A small binder on a redoxin domain, followed substitution by substitution

The target is a redoxin domain-containing protein from Bacteroidota, and the binder is a 64-residue minibinder. Each mutant described here was built on the running best, the most favored design up to that point.

Target sequence: MIRFTFFLLLALAGCSPAPKKSQQLMLRDIRLSDLNGKPVDVSQYDGKTVLVNFWATWCKPCLQEMPSLASAQSQLKDKPIVFLFASSETLEQITRFKNKQKFEFNYLHLGNMEELNIQALPTTFIFNKTGELEFSEVGFRDWTSAESQQIIAKVLNTL
Starting binder sequence: MRSDLAFPFRGKRVVVLFYEDEVEIEIWGEDADPDDDDPETYTLYLNEEEQRAFHRAILDFLRQ

Here is the predicted structure of the unmutated complex.
């Protein structure tokens, strides 16, 4: 009785190509500058949750939600979270708005709004501590609501 | 369900505000100064269900 060991090496040369890496938006994909025009290195926020609010001085619903964002920022001052307020308007326009308002916000210039596919304001992104996008929403929100607090808390607890 | 939003459209700035029984639409020139200029304002008398449908239609349009 002849042993025929047919070694069929099915090299799965048809292994599905490794799935293309996710096109997930990362915090580092957002081009930010300070109000002196100096680029912001977002790696300074590694290990923190980052909320990025996209706004403009002409955007009435953006301005209407700012008090709730200020309250949320204050309530979370002892948590590892940073609130950033990004506008694609000129440095002069952003600075003029900042000087007229009482908010203690991190106002930044947004250099790549079109690349981010942001087509309406306000838009809010929340990135986890490794800079991965966990939440995005278009439109006005009360950021002190129970639902909003749960959203932020969930991202804060993401490993 | 429905939330106020703003977006650019054909050289204008559109602001959409939802109230209990109406939607206010403000149309601003692209270079308008809110301190010195006024929008064109339009009022749609929509109930809550119609406002949700309108809001969804805006979001669907913007995703295109």
């Amino acid at each position: 009785m002849i042993r025929f060991t047919f070694f069929l090496l099915l090299a799965l040369a048809g292994c599905s190509p490794a799935p293309k890496k996710s096109q997930q938006l990362m915090l580092r994909d957002i081009r930010l500058s300070d109000l002196n025009g100096k680029p912001v290195d977002v790696s300074q926020y590694d290990g923190k949750t980052v909320l990025v609010n996209f706004w403009a001085t002409w955007c009435k619903p953006c301005l209407q939600e700012m008090p709730s964002l200020a309250s949320a920022q204050s309530q979370l001052k002892d948590k590892p979270i940073v609130f950033l307020f990004a506008s694609s308007e000129t440095l002069e326009q952003i600075t003029r708005f900042k000087n007229k308002q009482k908010f203690e916000f991190n106002y930044l210039h947004l250099g790549n709004m079109e690349e981010l596919n942001i087509q309406a304001l306000p838009t809010t992104f929340i990135f986890n501590k490794t800079g991965e996008l966990e939440f995005s929403e278009v439109g006005f929100r009360d950021w002190t609501s129970a639902e909003s607090q749960q959203i932020i808390a969930k991202v804060l607890n993401t490993l | 369900m429905r939330s106020d939003l703003a977006f650019p459209f054909r050289g204008k700035r559109v602001v959409v505000l939802f109230y209990e029984d109406e939607v206010e639409i403000e149309i601003w020139g692209e270079d308008a100064d809110p301190d010195d200029d006024d929008p064109e304002t339009y009022t749609l008398y929509l109930n809550e269900e119609e406002q949700r449908a309108f809001h969804r239609a805006i979001l669907d349009f913007l995703r295109q």

The binder sat over the target's Trp58-Cys59-Lys60-Pro61-Cys62 segment, the CXXC motif typical of thioredoxin-like proteins, and over two nearby stretches, Asn117 to Thr123 and Val138 to Phe140. Its first strand ran along this surface: Ala6 lay against Trp58, Cys59 and Pro61 and paired backbone to backbone with Leu121, while Phe7 covered Ala120. Just before the strand, Asp4 touched Pro61 and paired through its backbone with Phe140. Arg13 and Pro34 met Trp58, and Glu26 formed a salt bridge with Lys60. The structures are models, and every verdict on binding is a prediction resting on a computed score of the modeled interface; none was measured, and whether any of these designs binds is unknown.

The first mutant carried L17F. Leu17, on the binder's second strand, rested against target Lys60. My guess, going by the model, is that L17F strengthens binding, and it became the running best. Phe17 stayed on Lys60, and binder Trp28 joined it there; Pro8 reached Trp58 and Val15 reached Pro61, while Asp35 lost a salt bridge with Lys100. A broad aromatic ring probably covers the carbon chain of a lysine better than leucine does.

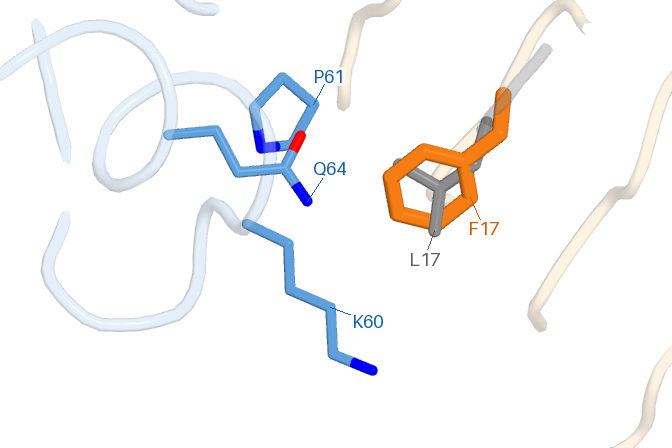
L17F, with the old side chain in gray, the new one in orange and target residues Lys60, Pro61 and Gln64 in blue. Here and below, any dashes link polar atoms that lie close in one sampled model; some don't hold up in repeat predictions, and the text doesn't count them.

The next mutant carried D35E, in a binder loop. In the running best, Asp35 had no steady contact with the target. D35E was predicted to make binding no different, and it was not carried forward. Glu35 did form a salt bridge with Lys100, but a single charge pair at the rim may add little.

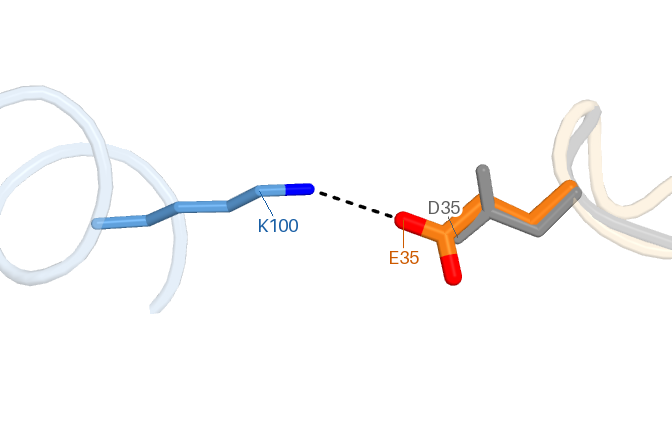
D35E near target Lys100, with the old binder laid onto the new pose.

L5M + F7Y + R13E + E26P came next. Leu5 lightly brushed several residues between Pro61 and Gly139, Phe7 covered Ala120, Arg13 lay on Trp58, and Glu26 held Lys60 by a salt bridge. Given these four substitutions, the model would expect binding that is greatly diminished, so the running best stood. The prediction settled on no reliable placement, so there are no new contacts to read. Losing the negative charge opposite Lys60 may have contributed, but the four cannot be separated.

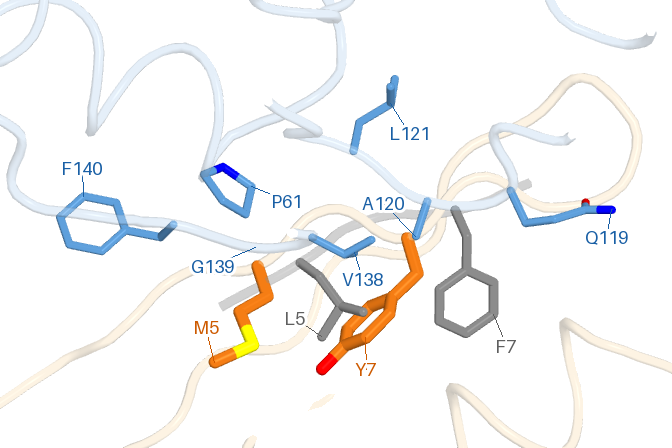
L5M and F7Y beside target residues including Pro61, Ala120, Leu121 and Phe140, with the mutant laid onto the earlier design's pose.

The following mutant carried L59A, on the binder's helix, where Leu59 made slight contact with target Val138. Shown here is this binder carrying L59A, which is predicted to underperform the running best in binding the target; it was set aside. Ala59 no longer reached Val138, and the hydrogen bond from Ser3 to that residue's backbone was lost as well. The likely cause is the loss of nonpolar bulk beside a valine.

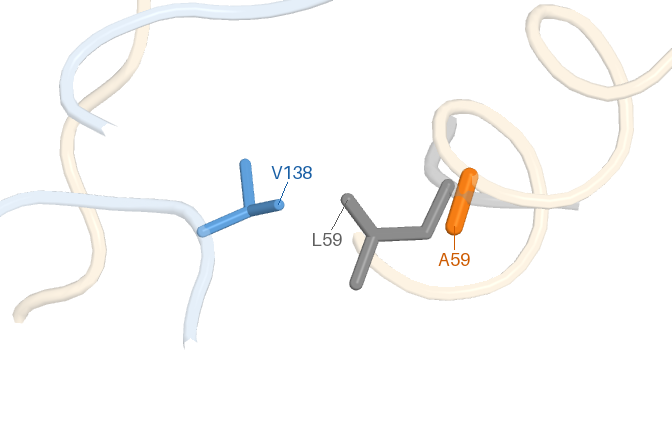
L59A beside target Val138.

S3P + R13H + P34V + H55Q followed. Ser3 lay on Gly139 and Phe140, with its side chain hydrogen-bonded to the backbone of Val138; Arg13 lay on Trp58; Pro34 and His55 had no steady contact. In this mutant, the binder's hold on the target is predicted to be stronger, and it became the running best. Pro3 kept only light contact with Gly139 and Phe140, His13 stayed on Trp58, and Gln55 touched nothing. Val34 now met both Trp58 and Lys60. That added nonpolar contact is a plausible source of the gain, though nothing isolates it.

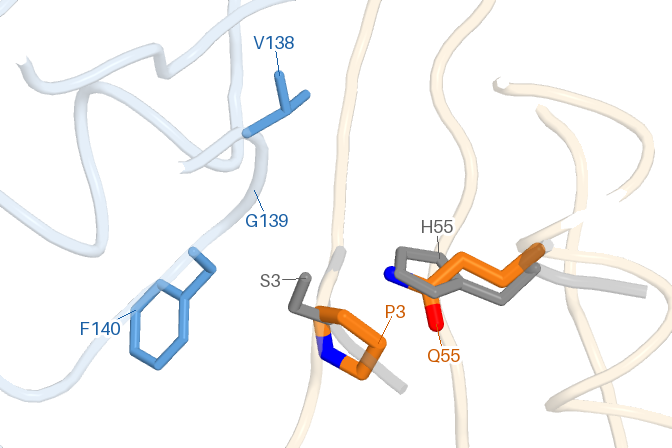
S3P and H55Q, with target residues Val138, Gly139 and Phe140.

Next came P8D + V15A + E26D + R63K. Pro8 lay on Trp58, Val15 on Pro61, Glu26 was paired with Lys60, and Arg63 grazed Gln119. My guess from the model is that this combination weakens binding, and the running best was kept. Asp8 still met Trp58 and Lys63 still grazed Gln119, but Ala15 made only light contact with Pro61 and Asp26 lost the salt bridge. Aspartate has glutamate's charge on a shorter side chain, which may explain that loss; its share of the result is unknown.

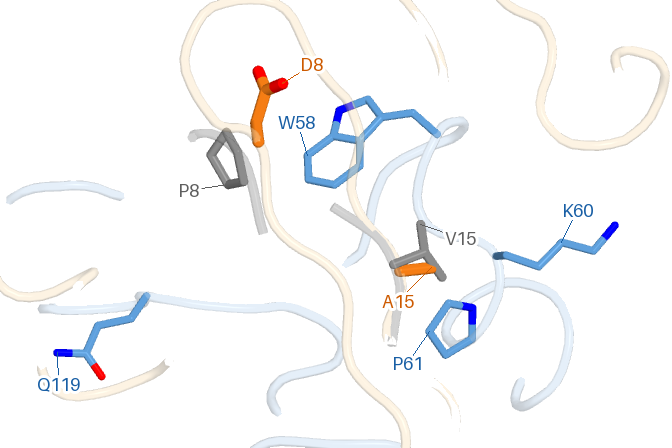
P8D and V15A, with target residues Trp58, Lys60, Pro61 and Gln119.

D4E + E26R + L59Y was tried next. Asp4 touched Pro61 and paired with the Phe140 backbone, Glu26 bridged to Lys60, and Leu59 lay on Val138. The three substitutions were predicted to make binding much weaker, and they were dropped. Glu4 kept both of Asp4's contacts, and Tyr59 stayed on Val138 while its side chain gained a hydrogen bond to that residue's backbone. Arg26 had no steady contact, and the likeliest problem is its positive charge near Lys60.

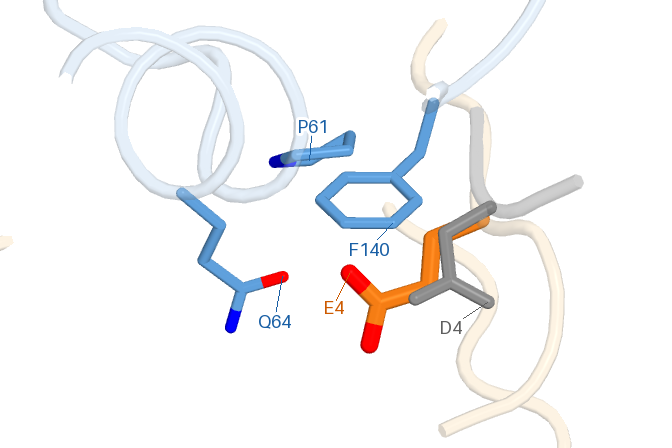
D4E, with target residues Pro61, Gln64 and Phe140.

The next mutant combined D4A + A6G + H13R. Asp4 and Ala6 supplied the backbone pairings with Phe140 and Leu121, Ala6 also lay on Trp58 and Cys59, and His13 lay on Trp58. Given these substitutions, the model would expect binding that is far poorer, so the running best was unchanged. The binder shifted: residue 4 now paired with Leu121, Gly6 only grazed Trp58 and Gln119, and Phe7, Pro8 and Val15 lost their contacts with Ala120, Trp58 and Pro61. Arg13 remained on Trp58. Glycine's missing side chain may have loosened the strand's seat, but D4A could have contributed.

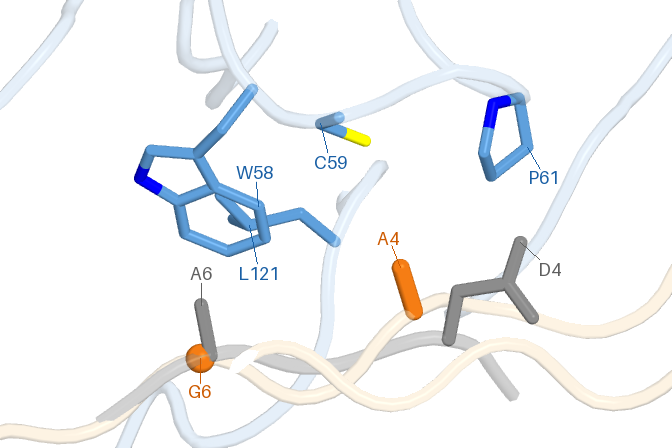
D4A and A6G near target residues Trp58, Cys59, Pro61 and Leu121, with the old binder laid onto the new pose.

F7N was tested alone. Phe7, on the first strand, covered target Ala120. Shown here is this binder carrying F7N, which is predicted to fall far short of the running best in binding the target; it was not kept. No dependable placement emerged. Because nothing else changed, the loss belongs to this position, probably because a small polar amide cannot replace a large nonpolar ring.

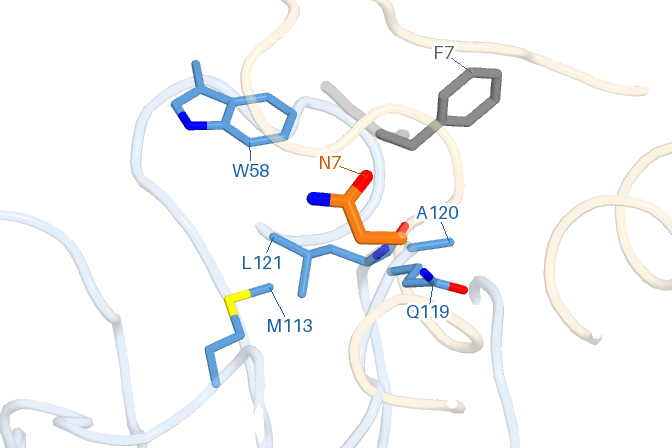
F7N near target residues Trp58, Met113, Gln119, Ala120 and Leu121, with the mutant laid onto the earlier design's pose.

Then came L5M + D35E + R63Y. Leu5 made scattered light contacts, Asp35 had none that held, and Arg63, on the helix, just reached Gln119. In this mutant, the binder's hold on the target is predicted to be stronger, and it became the running best. Met5 kept its light contacts and Glu35 touched nothing. Tyr63 lay across Asn117, Gln119 and Val138, its side chain hydrogen-bonded to the backbone of Gln119. A ring with a hydroxyl suits such a mixed surface, so R63Y is the likely contributor, though L5M was never tested alone.

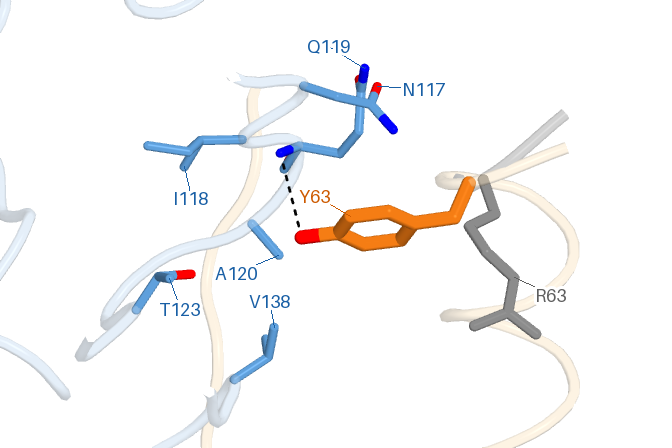
R63Y among target residues including Asn117, Gln119, Ala120 and Val138.

R2K + A6R + Y63L followed. Arg2 lightly touched Gln64 and Phe140, Ala6 sat on Trp58 and Cys59 and paired with Leu121, and Tyr63 held Asn117, Gln119 and Val138. My guess from the model is that this trio weakens binding severely, and the running best stayed. The placement was lost. A long, charged arginine seems a poor fit where a small alanine had sat, but the loss of Tyr63 may also matter.

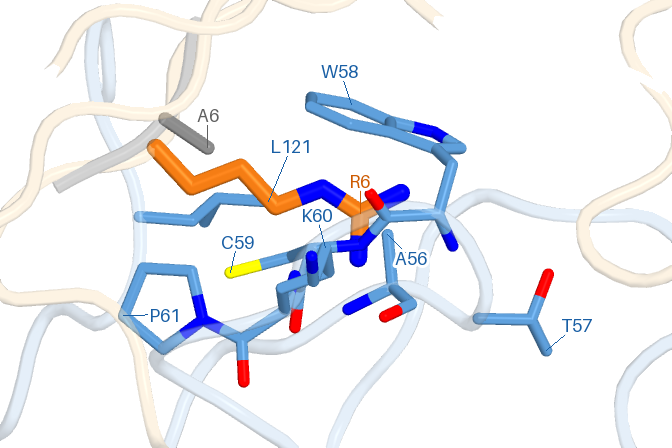
A6R near target residues including Trp58, Cys59, Pro61 and Leu121, with the mutant laid onto the earlier design's pose.

Y19N changed a second-strand residue with no steady target contact. It was predicted to make binding no different, and the running best was retained. Asn19 touched nothing either, which fits a position away from the interface.

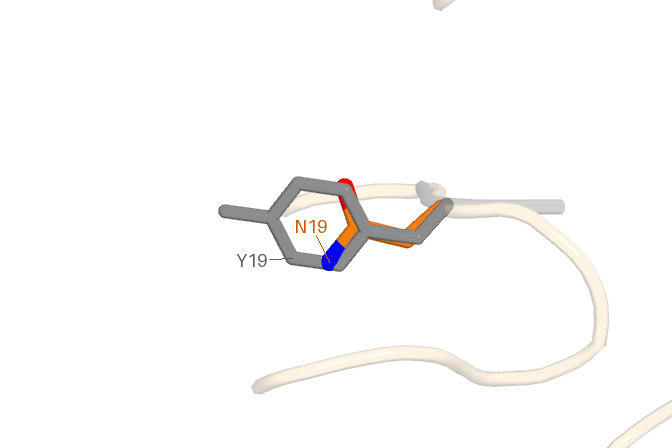
Y19N, with no target residue close enough to be drawn.

The next mutant carried D4S + F7L + E26R, which replaced the residue paired with Phe140, the ring over Ala120 and the acid facing Lys60. Given these substitutions, the model would expect binding that is much diminished, and they were discarded. No trustworthy pose remained. Reversing the charge opposite Lys60 is again a likely fault, with the other two unresolved.

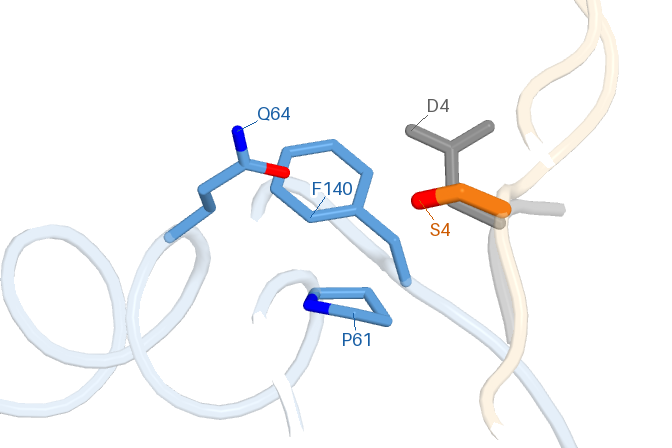
D4S, with target residues Pro61, Gln64 and Phe140.

E20P altered a loop residue that had no steady contact with the target. Shown here is this binder carrying E20P, which is predicted to match the running best in binding the target; it was not adopted. Pro20 made no contact, so the interface offered little to change.

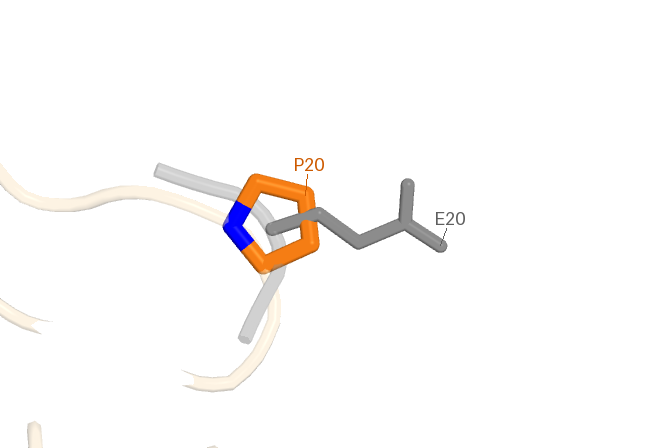
E20P, with no target residue close enough to be drawn.

P3E + F17L + L62F came next. Pro3 grazed Gly139 and Phe140, Phe17 lay on Lys60, and Leu62, on the helix, lay on Gln119. In this mutant, the binder's hold on the target is predicted to be weaker, and the running best stood. Glu3 still grazed the same pair, and Phe62 stayed on Gln119, adding a hydrogen bond from its own backbone. Leu17 only skimmed Lys60 and Gln64, while Trp28 and Val34 left Lys60. The thinner cover over that lysine probably cost more than the helix gained.

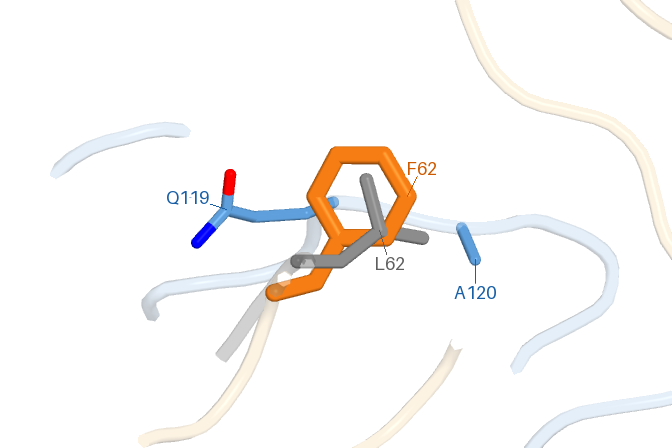
L62F, with target residues Gln119 and Ala120.

A6I + F17E + V34I + Y63T then changed four contact residues: Ala6 on Trp58 and Cys59, Phe17 on Lys60, Val34 on both Trp58 and Lys60, and Tyr63 on Asn117, Gln119 and Val138. My guess from the model is that the combination weakens binding by a wide margin, and it was rejected. No reliable pose survived. Two aromatic rings were lost together, a plausible cause, but the contacts cannot divide the blame.

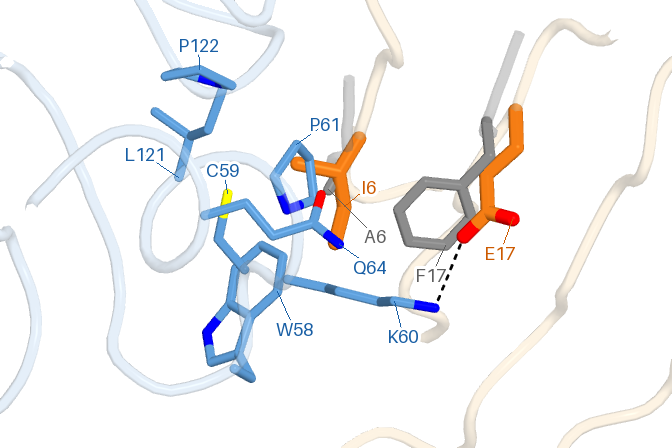
A6I and F17E, with target residues including Trp58, Cys59, Lys60 and Leu121.

The last mutant carried P3H + D4K + A6V. Pro3 grazed Gly139 and Phe140, Asp4 met Pro61 and paired with Phe140, and Ala6 lay on Trp58 and Cys59 and paired with Leu121. The three were predicted to make binding far weaker, and they were not kept. The placement dissolved once more. Added bulk at position 6 and a positive charge at position 4 are both suspects.

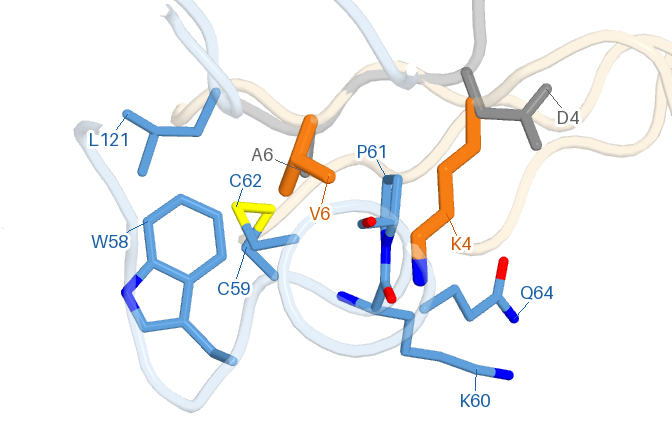
D4K and A6V near target residues including Trp58, Lys60, Pro61 and Leu121, with the mutant laid onto the earlier design's pose.

The overall best was therefore the mutant that brought in L5M + D35E + R63Y, on top of L17F and S3P + R13H + P34V + H55Q. It was predicted to bind far better than the starting design.

Final binder sequence: MRPDMAFPFRGKHVVVFFYEDEVEIEIWGEDADVEDDDPETYTLYLNEEEQRAFQRAILDFLYQ

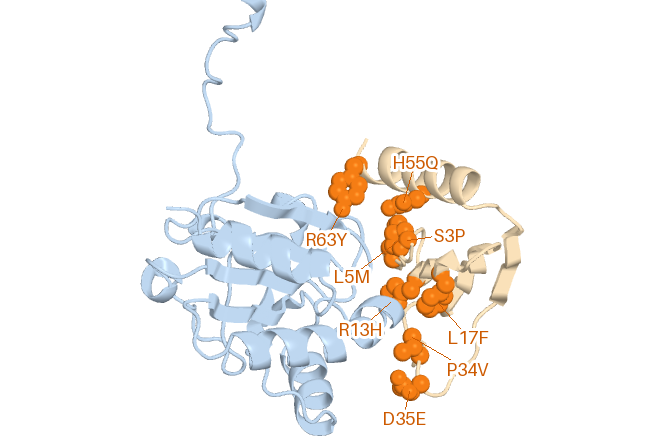
The final complex, with the target in pale blue, the binder in pale orange and the side chains that differ from the start as orange spheres.

Taken together, the predictions favor a binder that lays a nonpolar strand along the target's Trp58 to Pro61 segment and its Leu121 edge. Position 7 wants a large nonpolar ring over Ala120; asparagine alone was enough to undo the pose, while tyrosine and leucine failed only in company. Position 6 appears to want alanine, since glycine, arginine, isoleucine and valine all appeared in much weaker mutants, though never alone. Asp4 is also best left in place, with the same reservation.

Around Lys60, the predictions favor an aromatic ring at position 17 and a glutamate at position 26. Aspartate, proline and arginine at 26 all accompanied losses, and a positive charge there looks especially unwise. Valine at 34 adds useful nonpolar cover. On Trp58, position 13 accepted either arginine or histidine.

On the helix, position 59 needs nonpolar bulk against Val138, as alanine alone showed, and position 63 seems best served by tyrosine, which can both cover Gln119 and hydrogen-bond to its backbone. Positions 19 and 20 lie outside the interface, and changes there are expected to matter little. What to avoid is polar replacement of the ring at 7, loss of bulk at 59 and, more tentatively, any change to the small residue at 6.